# Substitutions in a minibinder against a Dictyostelium lipid-recognition protein

The target was the MD-2-related lipid-recognition domain-containing protein from Dictyostelium.

Target sequence: MKKIIFKLLVLFSIIINLSRANFSDCGGNKKFEIDTVSVIPIENNENNIISFTIKGFLKENIYEGNIFTIINSGAITFVKEKKPICSSDQSIYCPIESGEIQYNFNISMSKKTPKGQTLYSTVWFTDQNPDQIGCFNINFTL

Starting minibinder: NNLNQDFSDDELDFLRSMAATGSKQLFKYAMQQLKEKADSGNYDSAIKGAEIVYEALEKRLENPDLSEEEKEQAKSDMEETEELIKKIEEAKQ

In silico complex, binder last:
């Protein structure tokens, strides 16, 4: 009885943690296995800065590639941006070695973007081949 | 700069990468962008974009690691893209 109850509590805890996941996979190749995604809006005088932090595991080195971001609400697209994965402006240099990684990047949004509504973001990564290596959806509110 | 403009190089990269993901959601978004370009009257740019999507899906099928489901999805998406090209060519006439 105690052994069964313990297994149920562990399963329940796992289910609760999965239901608290704030991102979803959007499909495709999993060369970059994404474990967690954090999105933090940071307001300054001129802009809203949307800071993404992704933790996961790279199965293969990245020698070059791009990050693609779409942010929308309903029919309105607020962001459609391509950034290099590696850039001296971001102090991120290729090659990015395989293994456990943390990747951070920022997106700038206009202060005129409506607050209080859900913003729907999709982010995907390509490598040098170019192959898609990871893709996630995450929502946030300004 | 908005009406009847050709897809920029970055927009073509977006279309290619969306097709390469194997995401149904991103493929539908790509197809919507192609249809909007054609509806604006810029048939040639819409056809070029659609050809890039088709080529990305062809390259995806060369990946030996695709599951049978992923292969069937890519073939279905290629058929849809090919049909869109035909419809745009007919509208251009």
């Amino acid at each position: 009885m105690k052994k069964i109850i313990f297994k149920l509590l562990v399963l329940f805890s796992i289910i609760i943690n999965l239901s608290r996941a704030n991102f979803s996979d959007c499909g495709g190749n999993k060369k970059f296995e994404i474990d967690t995604v954090s999105v933090i809006p940071i307001e300054n005088n001129e802009n809203n800065i949307i800071s993404f932090t992704i933790k996961g595991f790279l199965k293969e080195n990245i020698y070059e590639g791009n990050i693609f971001t779409i942010i929308n609400s309903g029919a309105i697209t607020f962001v459609k941006e391509k950034k290099p994965i590696c850039s001296s402006d971001q102090s991120i240099y290729c090659p990015i070695e395989s293994g456990e990684i943390q990747y951070n990047f920022n997106i700038s949004m206009s202060k005129k973007t409506p607050k209080g509504q859900t913003l729907y973001s999709t982010v995907w990564f390509t490598d040098q081949n170019p192959d898609q290596i990871g893709c996630f959806n995450i929502n946030f509110t300004l | 700069n908005n009406l009847n403009q050709d897809f920029s190089d970055d927009e073509l990269d977006f279309l290619r990468s969306m097709a390469a993901t194997g995401s149904k959601q991103l493929f539908k978004y790509a197809m919507q962008q192609l249809k909007e370009k054609a509806d604006s009257g810029n048939y040639d740019s819409a056809i070029k974009g659609a050809e890039i999507v088709y080529e990305a899906l062809e390259k995806r099928l060369e990946n030996p690691d695709l599951s049978e489901e992923e292969k069937e999805q890519a073939k279905s998406d290629m058929e849809e893209t090919e049909e869109l090209i035909k419809k745009i060519e007919e509208a251009k006439q």

All structures were computed, and each effect reflects how a prediction model rated the interface, not a measurement.

## Step 1: E11->V/A20->N/Y29->L

With these substitutions, predicted binding was far weaker than for the starting design, which remained the template, the best design so far. In binder helix 1, E11 and A20 had only grazed target K80 and Q132, while Y29 in helix 2 had rested on target I70. The variant could not be placed reliably. Loss of the aromatic ring may have mattered, but its effect was not isolated.

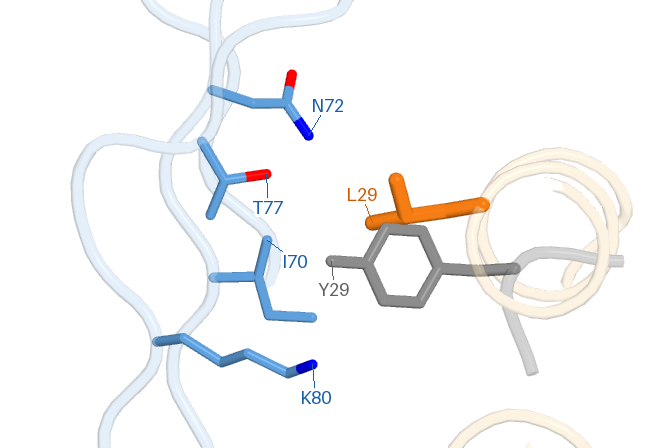
Y29->L near target I70, N72, T77 and K80, with the old side chain gray, the new one orange and target residues blue. Only one of the repeated predictions is pictured each time, with dashes for its possible hydrogen bonds; only those that persist from model to model count as bonds in the text.

## Step 2: D13->E

Lengthening this helix 1 side chain left predicted binding about the same. Glutamate preserved the salt bridge to target K82 and also reached target F68. The added contact brought no evident benefit, and the template kept D13.

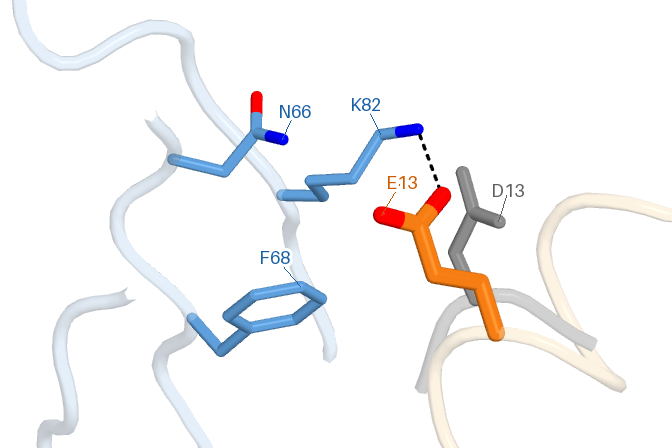
D13->E beside target N66, F68 and K82.

## Step 3: F14->V/M18->I/Y29->I

This combination underperformed in silico and was dropped. Binder F14, in helix 1, had spanned target F68, I70, K80, E81, K82 and W124, whereas valine reached only F68 and K80. Binder I18 kept target W124 and added I70, while I29 met target N72 instead of I70. Binder T21 also lost its backbone hydrogen bond to target G28. New contacts from binder E11 and Q33 to target K80 apparently did not compensate.

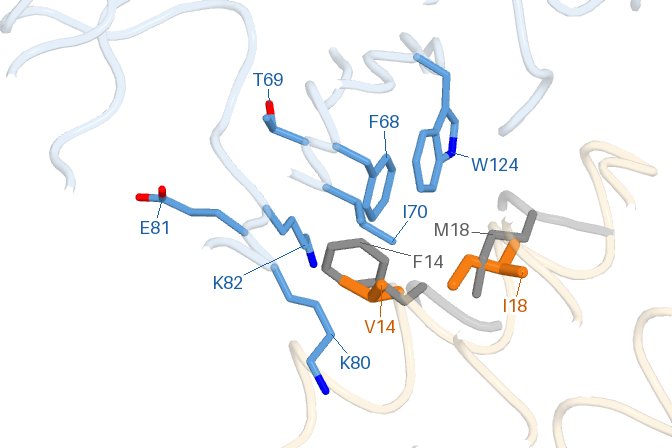
F14->V/M18->I among target F68, I70, K80, E81, K82 and W124.

## Step 4: M18->F/T21->S/Y29->Q

A large predicted loss followed, leaving the template unchanged. Binder M18 and T21 had both leaned on target W124, and binder Y29 on target I70. No dependable pose emerged, so crowding by phenylalanine and loss of nonpolar surface at the other positions were only possible explanations.

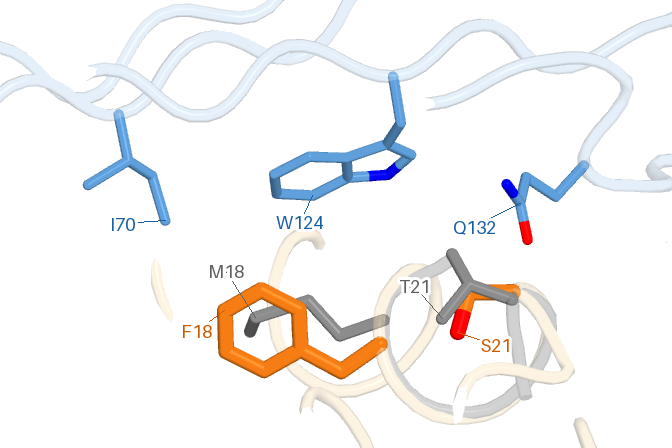
M18->F/T21->S near target I70, W124 and Q132.

## Step 5: T21->V

The variant was predicted to bind better and became the template. Threonine, in helix 1, had touched target W124 and Q132 and shared a backbone hydrogen bond with target G28. Valine instead lay against Q132 and formed a backbone-mediated hydrogen bond with it. Since the substitution exchanged a hydroxyl for a methyl group at nearly constant size, the site seemed to prefer a nonpolar branch.

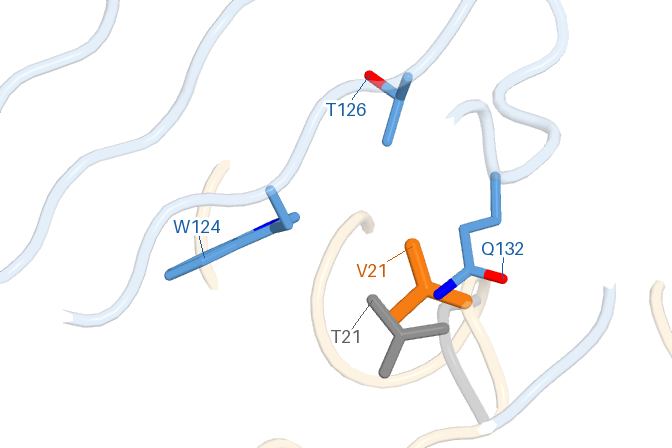
T21->V beside target W124, T126 and Q132.

## Step 6: F14->K/G22->S/Y29->V

These substitutions greatly underperformed the new template in silico and were discarded. Binder G22, in a loop, had made no lasting contact, but F14 and Y29 had both covered target I70, with F14 also meeting target F68 and W124. The variant had no reliable placement. Lysine plausibly fitted poorly on a hydrophobic patch bordered by target K80 and K82, although the other changes may have contributed.

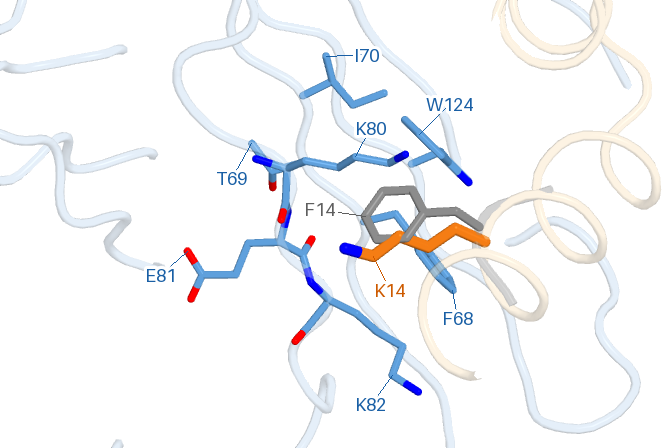
F14->K, laid onto the earlier design's pose, among target F68, I70, K80, K82 and W124.

## Step 7: A20->F/V21->Q/E70->Y

Predicted binding was much weaker, and the template stood. Binder A20 had sat against target P130 and V21 against target Q132, while E70 in helix 4 had brushed target G28. All the replacements were larger, which may have obstructed a close approach, but the pose was too uncertain to show this.

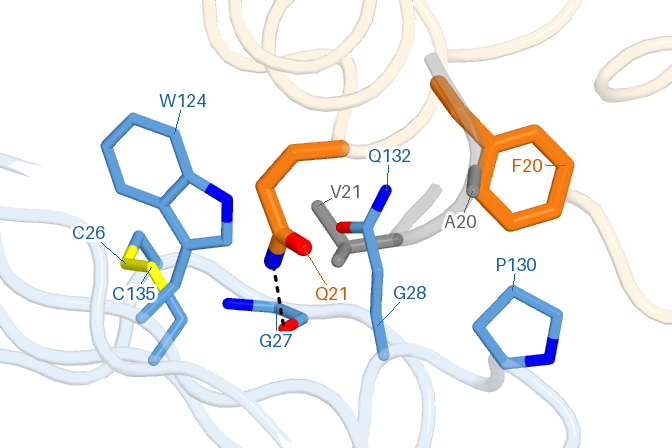
A20->F/V21->Q near target G28, W124, P130, Q132 and C135.

## Step 8: F14->I

Isoleucine brought a predicted loss and was not retained. It kept contact with target F68, K80, E81 and K82 but fell short of I70 and W124. Binder E11 gained a salt bridge to target K80, while binder S23 and K59 lost hydrogen bonds to the target backbone at C26 and N129. As with valine earlier, a shorter, beta-branched side chain appeared unable to span the patch.

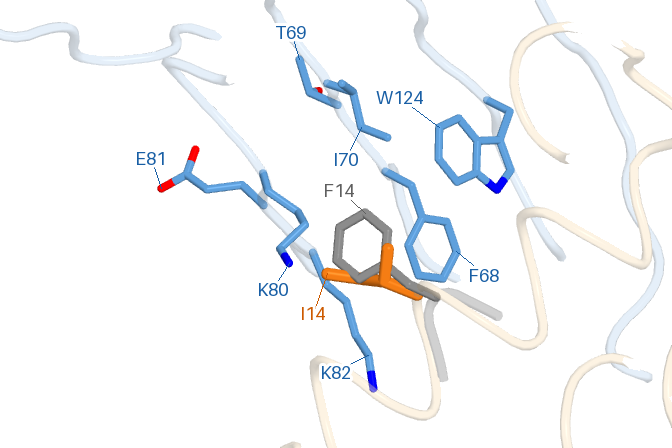
F14->I among target F68, I70, K80, E81, K82 and W124.

## Step 9: D13->E

On the template carrying V21, this substitution was predicted to bind worse, so D13 stayed. Glutamate again paired with target K82 and touched F68. Binder V21 and L26 gained contacts with target C135 and T122, but the hydrogen bonds from binder S23 and K59 to the target backbone disappeared. The longer side chain may have shifted the binder at their expense.

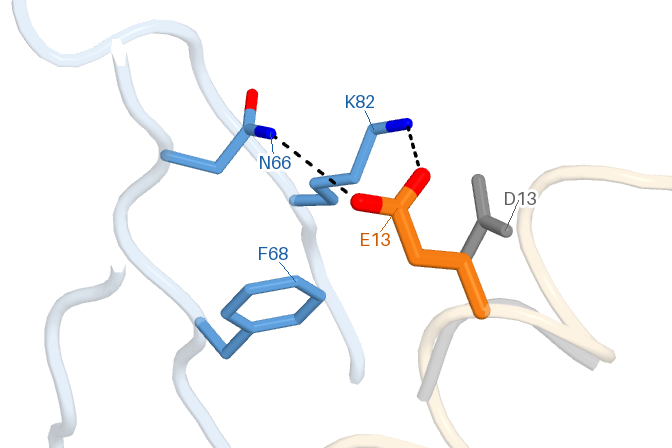
D13->E with target N66, F68 and K82.

## Step 10: V21->T/S23->F/E70->W

The result was a large predicted loss, and none of the changes was kept. Binder T21 touched target W124 instead of Q132, and W70 only skimmed target C26 and G27. In the binder loop, F23 traded the serine's hydrogen bond for packing against target C26, T122 and N137. Binder Q25 lost its hydrogen bonds to those same T122 and N137 residues, suggesting that the ring displaced it. Undoing the earlier valine substitution probably added to the cost.

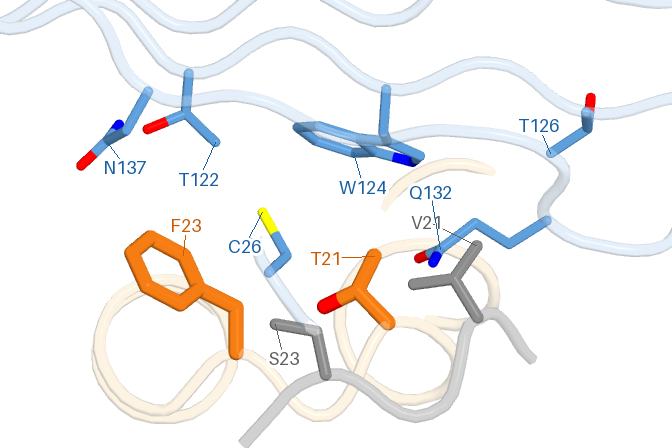
V21->T/S23->F near target C26, T122, W124, Q132 and N137.

## Step 11: M18->F/L26->Q/Y29->F

This variant was predicted to bind far worse and was set aside. Binder M18 and L26, from helices 1 and 2, had converged on target W124, with binder Y29 on target I70. No trustworthy pose remained. Extra bulk and a polar amide around the target's indole ring could have disrupted packing, though loss of the tyrosine hydroxyl could not be excluded as a cause.

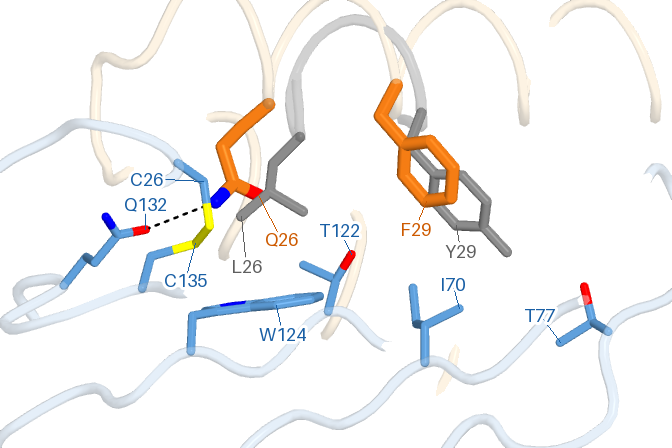
L26->Q/Y29->F near target I70, T77, T122, W124 and C135.

## Step 12: F14->M

Methionine outperformed phenylalanine in silico and joined V21 in the template. It gave up contact with target K82 but kept F68, I70, K80, E81 and W124. Binder E11 gained a salt bridge to target K80, yet that had also appeared with isoleucine and so could hardly explain the gain alone. More likely, the long, flexible side chain adapted to the patch while still reaching target I70 and W124.

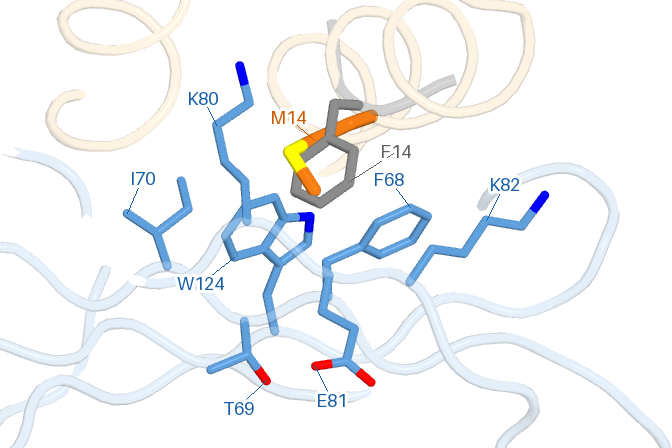
F14->M among target F68, I70, K80, E81, K82 and W124.

## Step 13: S17->W

Predicted binding weakened, and the template was unchanged. Serine, in helix 1, had touched target F68 and hydrogen-bonded to W124. Tryptophan lost that bond while spreading over target F68, W124, T126, P130, D131 and Q132. Binder R16 and A20 came away from target P130, and binder S23 lost its bond to target C26. The broader packing apparently did not repay what it displaced.

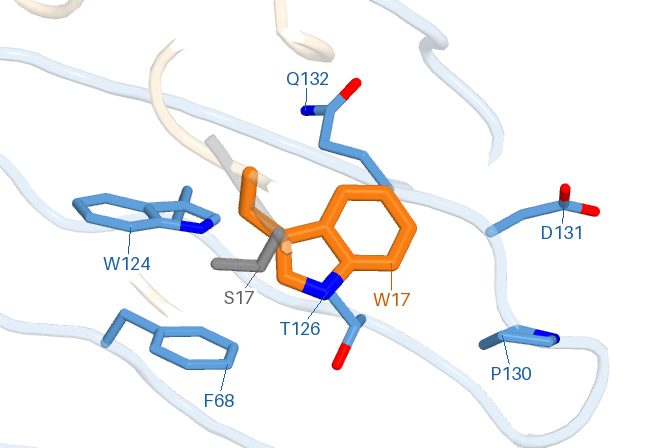
S17->W among target F68, W124, T126, P130, D131 and Q132.

## Step 14: L26->D

This single substitution caused a large predicted loss and was rejected. Leucine had rested against target W124, and with aspartate the binder found no convincing placement. Burying a carboxylate means stripping away tightly held water, a cost that this largely nonpolar site probably could not offset.

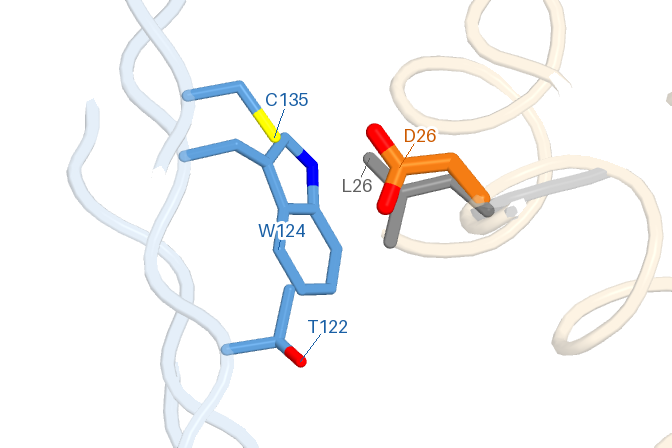
L26->D, laid onto the earlier design's pose, near target T122, W124 and C135.

## Step 15: D13->E

With M14 and V21 in place, glutamate underperformed in silico and was again left out. It kept the salt bridge to target K82, packed against K82 and F68, and hydrogen-bonded to target N66. However, binder R16 and A20 lost target P130, and binder S23 lost target C26. Richer local contacts seemed once more to come at a price elsewhere.

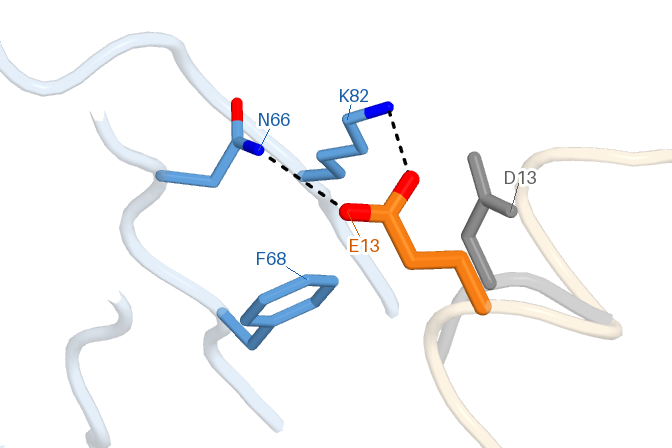
D13->E alongside target N66, F68 and K82.

## Step 16: S17->W/M18->A/E36->Q

Together these substitutions gave a predicted gain, and all entered the template. Binder W17 covered target F68, T126, P130, D131 and Q132, with a backbone-mediated hydrogen bond to W124. Binder A18 still touched target W124, now joined by binder V21, while Q36 in helix 2 only grazed target A75.

S17->W alone had underperformed on the same template, with the same losses at binder R16, A20 and S23, so the accompanying changes mattered. Alanine may have made room for the neighboring tryptophan to settle, but its contribution was not separated from that of Q36.

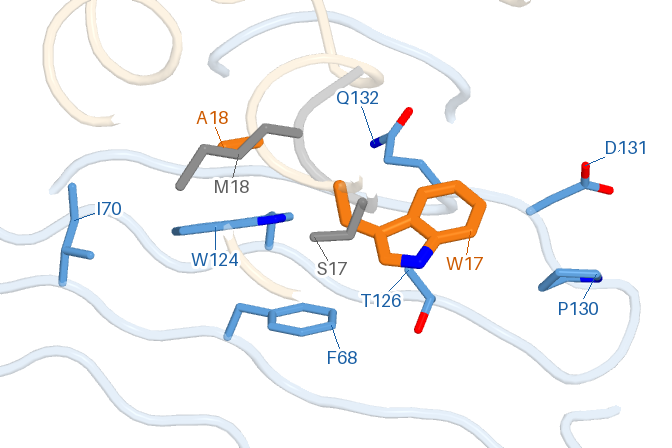
S17->W/M18->A among target F68, I70, W124, T126, P130, D131 and Q132.

## Step 17: D13->H

Histidine made predicted binding far weaker and was not adopted. Aspartate had touched target F68 and formed a salt bridge with K82, whereas the variant had no well-defined pose. Histidine offers no negative charge, so loss of the ion pair was the likeliest cause, consistent with the milder effects of glutamate.

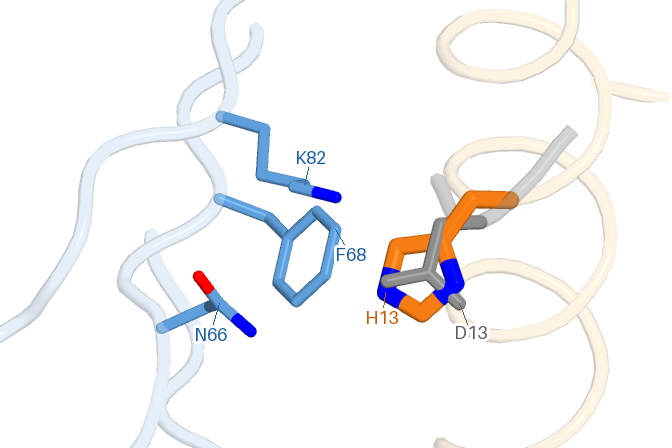
D13->H near target N66, F68 and K82.

## Step 18: L26->K

The lysine variant was predicted to bind much worse, and the template kept leucine. Binder L26 had nestled among target I70, T122 and W124, and no reliable arrangement survived its replacement. Since both charges had now brought large predicted losses here, the site appeared to need hydrophobic character.

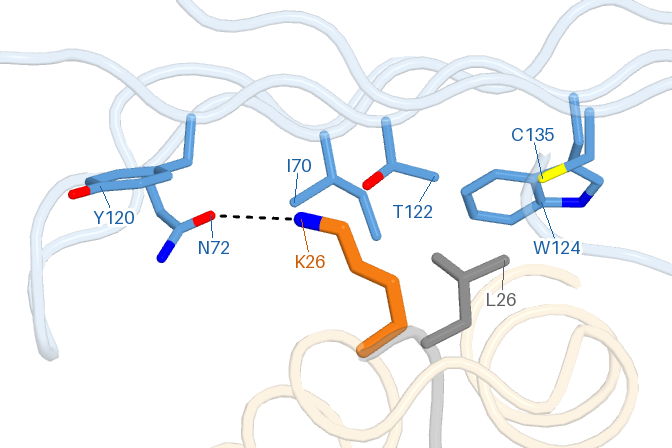
L26->K near target I70, Y120, T122, W124 and C135.

## The final design

The best design overall came from step 16 and carried F14->M/S17->W/M18->A/T21->V/E36->Q. It was predicted to bind far better than the starting design, with a confidently modelled interface.

Final sequence: NNLNQDFSDDELDMLRWAAAVGSKQLFKYAMQQLKQKADSGNYDSAIKGAEIVYEALEKRLENPDLSEEEKEQAKSDMEETEELIKKIEEAKQ

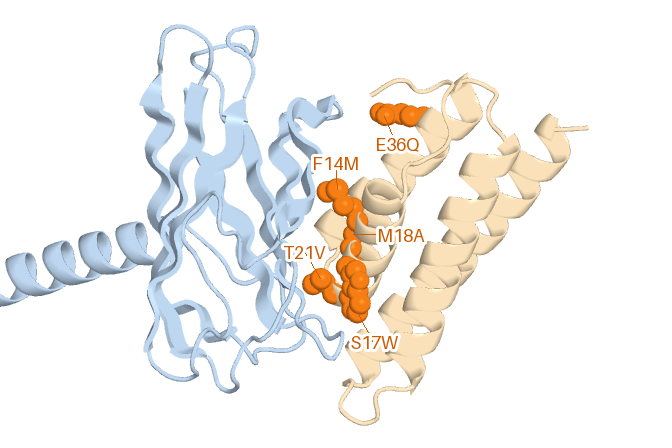
The final complex, with the target pale blue, the binder pale orange and side chains that differ from the start as orange spheres.

## What the target wanted from a binder

The predictions favored nonpolar coverage of the target's strand residues F68, I70 and W124 by binder helices 1 and 2. At binder position 14, flexible methionine did better than phenylalanine, and beta-branched isoleucine did worse. Position 21 preferred valine to threonine, and position 26 strongly preferred leucine to either charge. Tryptophan at 17 reached the target loop from P130 to Q132, but was favored only alongside A18 and Q36.

Polar contacts framed this core. In the final model, binder D10 and D13 paired with target K82, binder E11 and Q33 engaged target K80, and binder Q25 hydrogen-bonded to target N137. Of these positions only 13 was varied alone, and there the predictions favored a short acidic side chain.

They disfavored charge at binder position 26, histidine at 13, and the combinations that added bulk around 20 to 23. Every variant replacing binder Y29, which rested on target I70, also underperformed in silico, though always with other substitutions present, so keeping tyrosine there was the cautious choice.